# A minibinder against a putative restriction endonuclease domain

The starting design is a helical minibinder of 65 residues, set against a putative restriction endonuclease domain-containing protein from the Terrabacteria group.

Target sequence: MPLPKENKKYTYADYLTWPEGERYEIIDGVPYMQAAPTWQHQAVLLELSRQFANYLRNKTCMVFTSPFDLRLPEDNNQNDDDVTNVLQPDIVVVCDRSGLRKTGYYGTPDLIVEIVSSSSMRRDKLEKFNIYEKSGVKEYWIVEPEGKIVSVFVLQDSKRYGRPEIYADEDKVKVTIFDDLIIDLKPVFDY

Starting design: MYTEYEKEIIAYIRKYPKRMKRLLKLIKESPEFAEFYLEVYQNAGFKNSEKVFELAEEVLKEEER

In silico complex, binder last:
């Protein structure tokens, strides 16, 4: 990505012109560079994804891992190229396949997992929290690999997440959007 | 005394002390996470979100008695 111009609102069209070797997110039109993941990030990603994928075999819902261009439009009529929220969630679960594109997804996923470092900016975390909440993502997980802690946010009838449920590495987590998926955190944090 | 919301937090801490100990450790070691969780708990109805973490520490000390 070239250096961002002050006050320019960047879109998915802009994102597609950027060099392939650089990974960015666009949050409310502002680009942010993604840091390289740690080995703990990758270990958590792999085991969590395995558990979701095993459950979802032969089911309508699908799970994907980054890289995956998630476009969160302001409304269903916004052109894909004009979208100002372009995210790279670590894990994303979609149950409405009509949002799948040749690359990534256009629309609101049912569940998102973000695996975060202790050094990531608070602004990024809060902005993503607010965007996922506003978009209507039903279930949102923040996973911190160093502390071996999971925060689970479930969208309430008020359309707000509210207080998270906190889990540690000995816990099992019932995934709210499914009737019978239980994630075992012990193998996720086995390091 | 405690608000209804604060009573819910106290009950959660007493039920799951390990979870809260890990959350508090993360908050102490990462200013970025501390600021995020303070905002989240404030938005959930706790007027002074810093007091959420102070309350958690007090209750966890009480559990050790």
């Amino acid at each position: 990505m070239p250096l961002p111009k002050e006050n320019k609102k960047y879109t998915y069209a802009d994102y597609l012109t950027w060099p392939e070797g650089e990974r960015y997110e666009i949050i409310d039109g502002v680009p942010y560079m993604q840091a390289a993941p740690t080995w703990q990030h990758q270990a958590v990603l792999l085991e969590l994804s395995r558990q979701f994928a095993n459950y979802l075999r032969n089911k309508t819902c699908m799970v994907f891992t980054s890289p995956f261009d998630l476009r969160l439009p302001e409304d269903n009529n916004q052109n894909d190229d004009d979208v100002t929220n372009v995210l790279q969630p670590d894990i994303v679960v979609v149950c409405d396949r009509s949002g799948l594109r040749k690359t990534g997804y256009y629309g609101t996923p049912d569940l998102i997992v973000e695996i975060v470092s202790s050094s990531s900016m608070r602004r990024d975390k809060l902005e993503k929290f607010n965007i996922y909440e506003k978009s209507g993502v039903k279930e949102y997980w923040i996973v911190e690999p160093e502390g071996k802690i999971v925060s689970v946010f479930v969208l309430q009838d008020s359309k707000r997440y509210g207080r998270p449920e906190i889990y540690a590495d000995e816990d099992k987590v019932k995934v709210t959007i499914f009737d019978d998926l239980i994630i075992d955190l012990k193998p996720v944090f086995d390091y | 005394m405690y608000t209804e919301y604060e009573k819910e937090i106290i009950a959660y801490i007493r039920k799951y002390p390990k979870r809260m100990k890990r959350l508090l450790k993360l908050i102490k070691e990462s200013p970025e996470f501390a600021e995020f969780y303070l905002e989240v708990y404030q938005n959930a109805g706790f007027k002074n979100s810093e007091k959420v973490f102070e309350l958690a520490e007090e209750v966890l000390k009480e559990e050790e008695r």

Binder helix 3 lays F33, F36 and V40 across a largely nonpolar surface that includes target V116, L126, F129, I142 and F153. From helix 2, R19 and R22 reach the target's acidic E165, D169 and D171. Throughout, residues numbered above 65 belong to the target. Nothing here is measured in the lab: structures and effects on binding are all computed predictions.

## 1. E8H/F36A/Y41F

E8H/F36A/Y41F ranks far lower than the starting design, which remains the incumbent, or best so far. Binder F36 lies against target K125, L126, F129, I142 and F153, whereas alanine touches M121 and R122 instead. F41 keeps P164 but trades R163 for I166, and H8 only grazes R163. Losing the ring at 36 is the likeliest cause, though it is not tested alone.

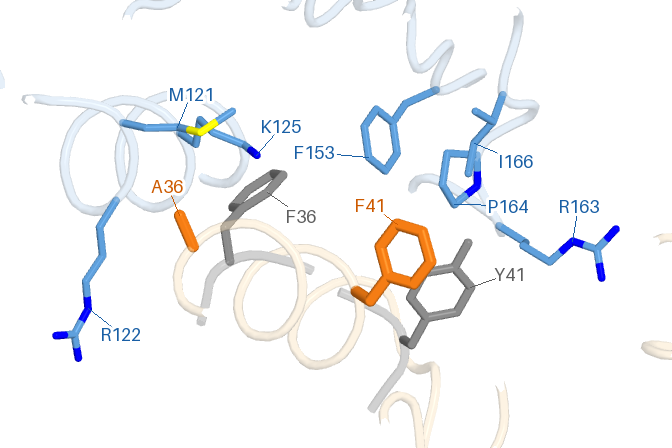
F36A and Y41F near target M121, F153 and P164, with old side chains gray, new ones orange and target residues blue. These views use one predicted model apiece and draw its polar contacts as dashes; the text follows the consensus of the predictions, so the two can differ.

## 2. F36K/E39K

F36K/E39K is predicted to weaken binding severely. Both original helix 3 residues rest on target L126, but the variant cannot be placed reliably, so its contacts are unknown. Lysine plausibly suits neither the nonpolar patch nor the neighboring positive charge of K125.

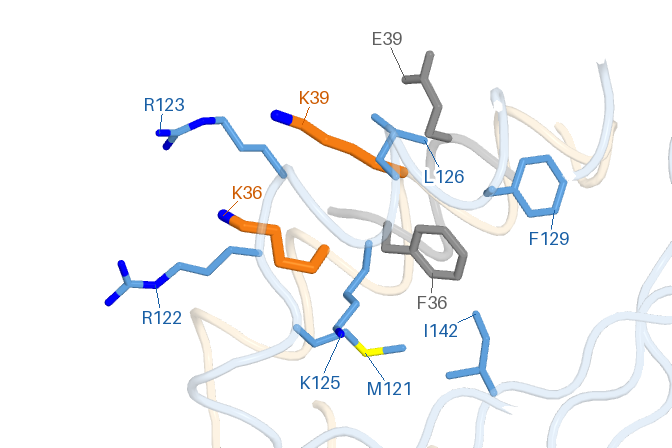
F36K and E39K with target K125, L126 and F129.

## 3. N43K

N43K is predicted to improve binding, and this design becomes the incumbent. Late in helix 3, asparagine barely reaches target R160, while the longer lysine donates a hydrogen bond to N130. The gain belongs to this lone substitution and probably reflects its extra reach to a polar partner.

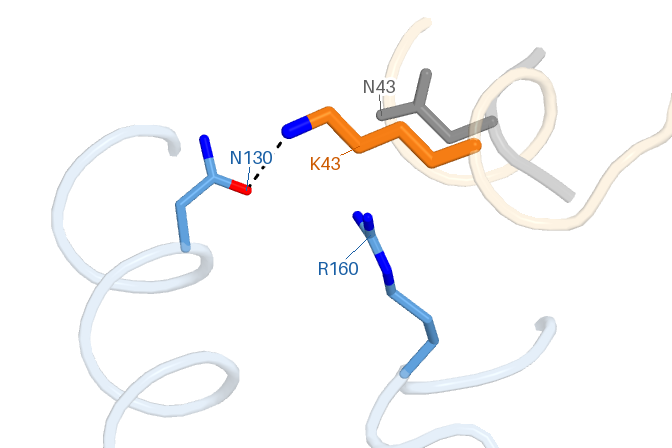
N43K with target N130 and R160.

## 4. Y5R/Y12F/E32G

Y5R/Y12F/E32G ranks higher, and all three substitutions carry forward. In helix 1, position 5 has no steady contact before or after, and F12 lacks the hydroxyl that bonded to target E165. In helix 3, G32 gives up most of the packing on M121. Binder R19 also loses its salt bridge to E165, so the contacts do not explain the gain.

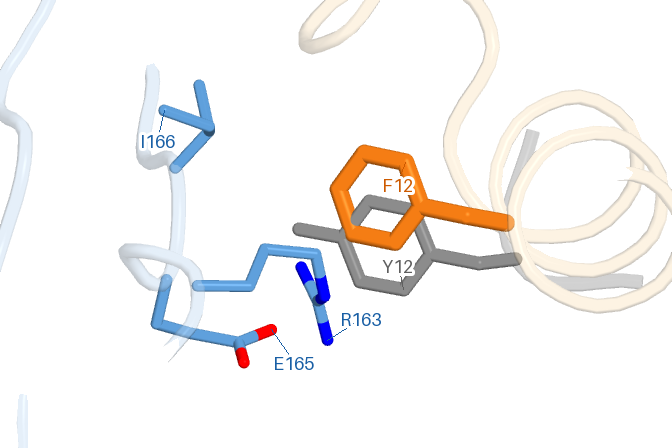
Y12F beside target R163, E165 and I166.

## 5. P31A/F46D

With P31A/F46D, the design is predicted to bind more tightly and takes over as incumbent. Loop residue 46 goes from packing on target R163 to forming a salt bridge with it, and binder R5 now lies against R163 despite their like charges. Position 31, at the start of helix 3, makes no steady contact either way. The new charge pair is a reasonable explanation, but A31 could contribute through the helix itself.

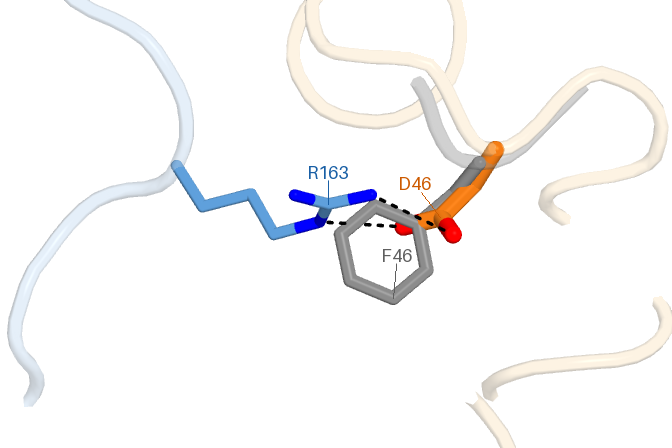
F46D beside target R163.

## 6. I27V/K51R

I27V/K51R leaves predicted binding about unchanged, and the incumbent stays. Neither position, in helices 2 and 4 respectively, engages the target before or after. Both substitutions preserve the side chain's character, which fits the neutral result.

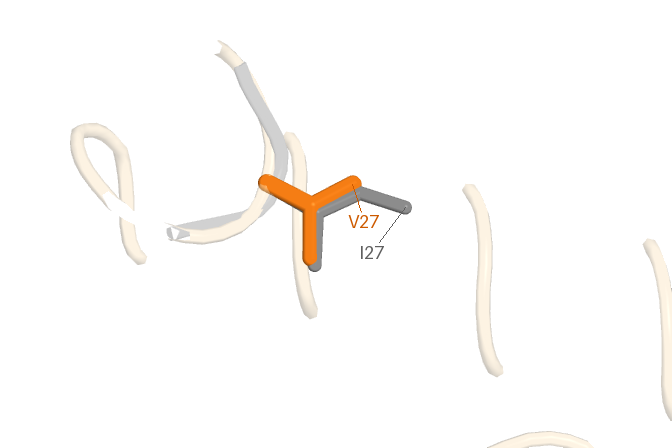
I27V, with no target residue near enough to draw.

## 7. F33I/F36W

F33I/F36W is predicted to impair binding greatly. Isoleucine at 33 keeps target S118 and M121 but loses V116, I142 and E144, which the phenyl ring reached. Tryptophan at 36 touches the same residues as phenylalanine. The lost packing at 33 is the visible cost, although the larger ring at 36 may also fit less well.

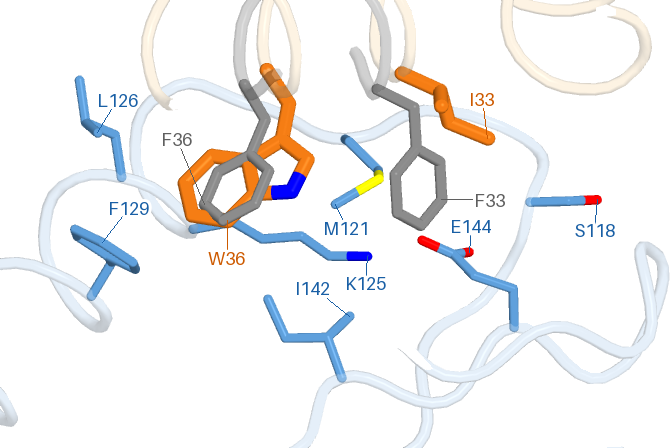
F33I and F36W among target S118, M121, F129 and I142.

## 8. Q42R

Q42R ranks about level with the incumbent and is not kept. Although position 42 is on helix 3, neither glutamine nor arginine holds a target contact there, so the added charge appears to have no partner.

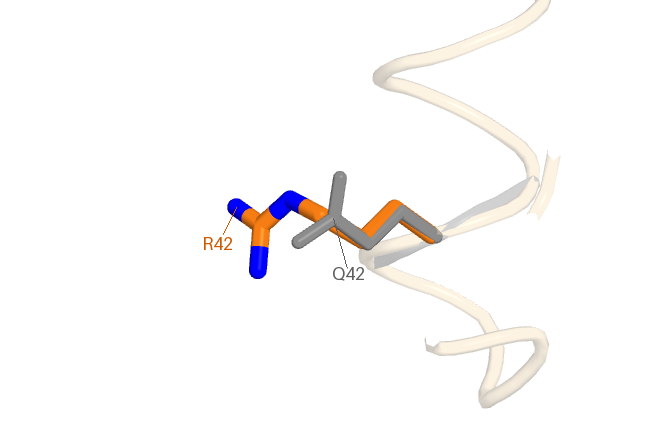
Q42R, with no target residue close enough to show.

## 9. R22H/F36H

The R22H/F36H design is predicted to bind far more weakly. Binder R22 pairs with target D169 and hydrogen bonds to the K148 backbone, whereas H22 bonds to E144 and S151. H36 retains F129 but leaves the rest of its patch for R160 and Y161. The binder shifts, and its new polar contacts apparently cannot replace the original charge pairing and nonpolar packing.

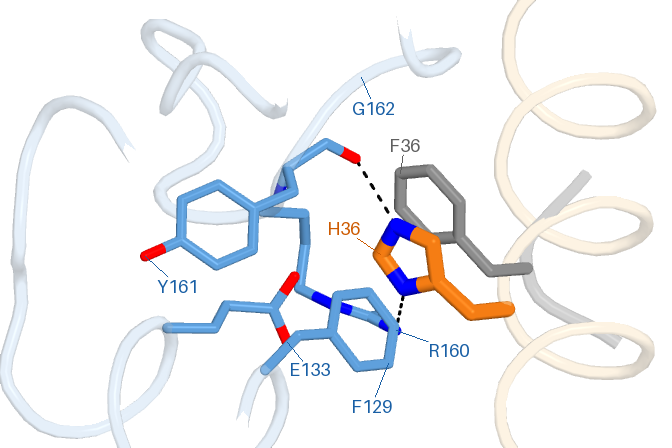
F36H near target F129, R160 and Y161, with the old binder laid onto the new pose.

## 10. R19N/F33Y/K43R

R19N/F33Y/K43R ranks much lower than the incumbent. N19 keeps the bond to the target's I166 backbone, but the salt bridge with D171 becomes a hydrogen bond. Y33 loses I142 and picks up S117, while R43 holds N130 without the salt bridge to E133 that K43 makes in the incumbent. Lost charge pairs and a hydroxyl near nonpolar surface may each contribute.

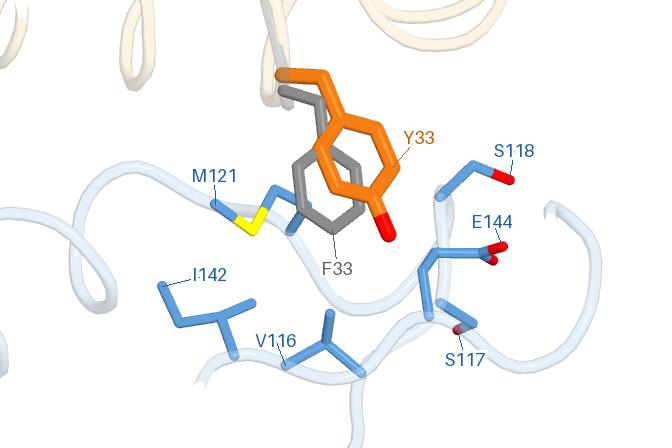
F33Y among target V116, S117, M121 and I142.

## 11. E35V/F36Q

E35V/F36Q is predicted to weaken binding sharply. Valine removes the charge that paired with target R123, and glutamine puts a polar amide in place of the ring against F129 and F153. No dependable binding pose emerges, so these explanations rest on the old contacts alone.

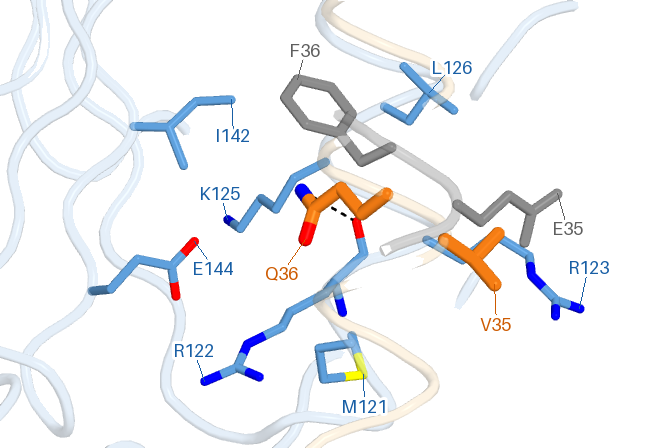
E35V and F36Q with target R123, K125, L126 and I142.

## 12. K18W/R22E/D46E

Predicted binding is greatly impaired by K18W/R22E/D46E. In the incumbent, K18 pairs with target D169 and E170, R22 with D169, and D46 with R163. The variant's placement is too uncertain to assign contacts. Removing two positive charges and turning a glutamate toward the acidic loop probably matters more than lengthening the acid at 46.

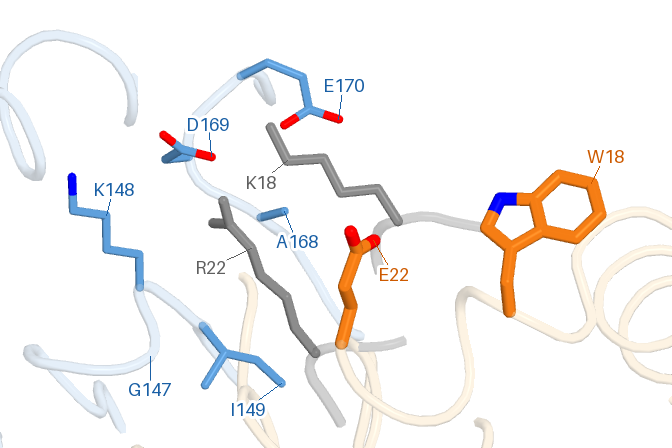
K18W and R22E near target K148, D169 and E170, with the variant laid onto the earlier design's pose.

## 13. R22K/F33L/Y41G

R22K/F33L/Y41G ranks far lower. K22 preserves the salt bridge with target D169 but loses the K148 backbone bond, and binder K18 loses its salt bridges. L33 touches only K125 and E144, while G41 has no side chain to rest on R163 and P164. With losses spread across both helices, no single substitution can be blamed.

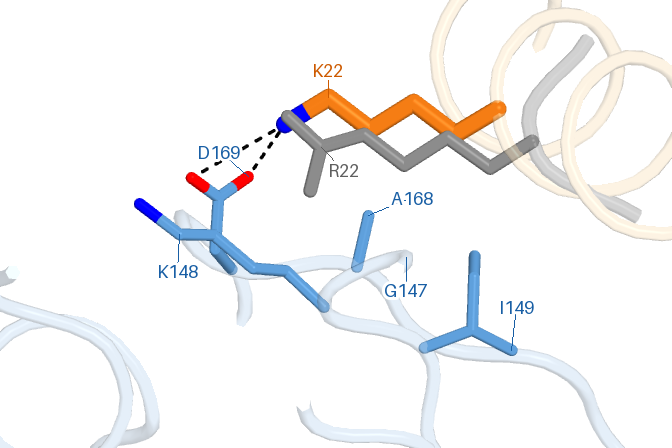
R22K beside target K148, I149 and D169.

## 14. F12Y/E35D

F12Y/E35D makes little difference to predicted binding, so the incumbent stands. Restoring tyrosine recovers the hydrogen bond and packing with target E165, while the shorter aspartate loses the salt bridge to R123. The effects may cancel, or both may be small.

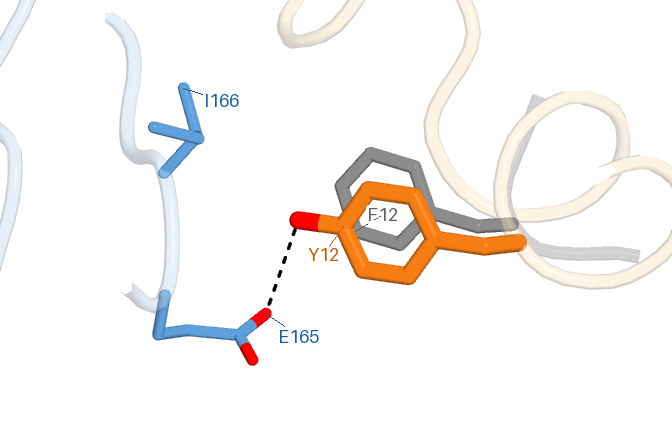
F12Y beside target E165 and I166.

## 15. F36Y/Y37H/Y41F

With F36Y/Y37H/Y41F, the design is predicted to bind much more weakly. Y36 stays on its patch but loses target M121 and F153. H37 merely brushes S151, to which tyrosine made a hydrogen bond, and F41 keeps P164 but loses R163. The result suggests that ring shape and hydroxyl placement matter along helix 3.

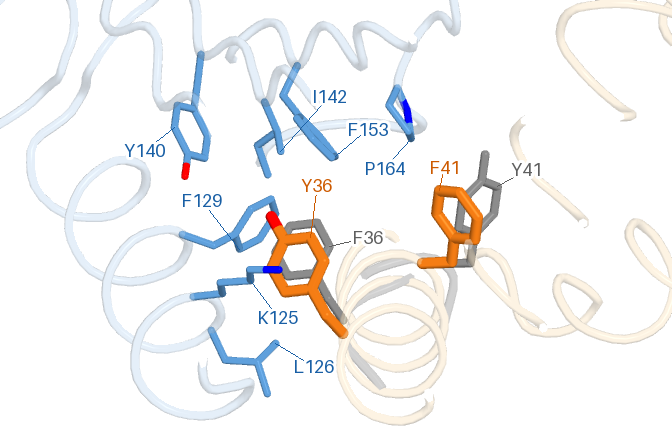
F36Y and Y41F with target F129, I142, F153 and P164.

## The final design and what the target favors

Design 5 is the best overall. It carries Y5R/Y12F/P31A/E32G/N43K/F46D, ranks far higher than the start, and has a confidently predicted interface.

Final sequence: MYTEREKEIIAFIRKYPKRMKRLLKLIKESAGFAEFYLEVYQKAGDKNSEKVFELAEEVLKEEER

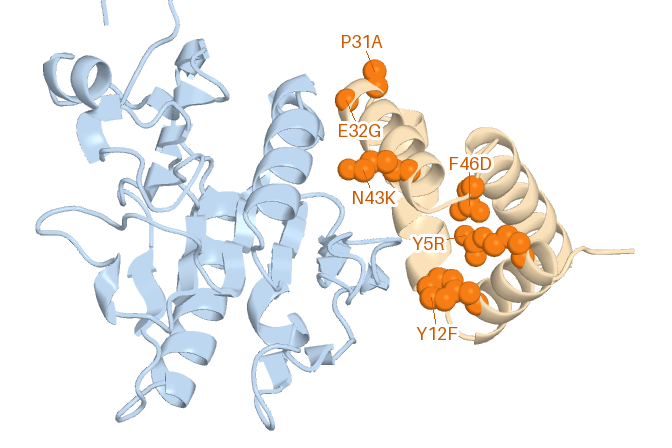
The final complex, with the target pale blue, the binder pale orange and side chains that differ from the start as orange spheres.

The predictions favor a nonpolar center, with binder F33 against target V116 and I142, and F36 against L126, F129 and F153. Beside them, V40 adds packing, Y37 bonds to S151 and Y41 rests on R163 and P164. Every design that alters 33 or 36 ranks far lower, though always with other substitutions present.

Around that center, they favor complementary charges: binder K18, R19 and R22 facing the target's acidic D169 to D171 loop, lysine at 43 for N130 and E133, and aspartate at 46 for R163. Of these, only K43 is tested in isolation. Positions 27, 42 and 51 tolerate the substitutions tried, as do 12 and 35 when changed together to tyrosine and aspartate.

On this computed evidence, avoid shrinking, enlarging or adding polarity to the two central phenylalanines, and avoid shortening, neutralizing or reversing the charge of the basic side chains that helix 2 presents to the target.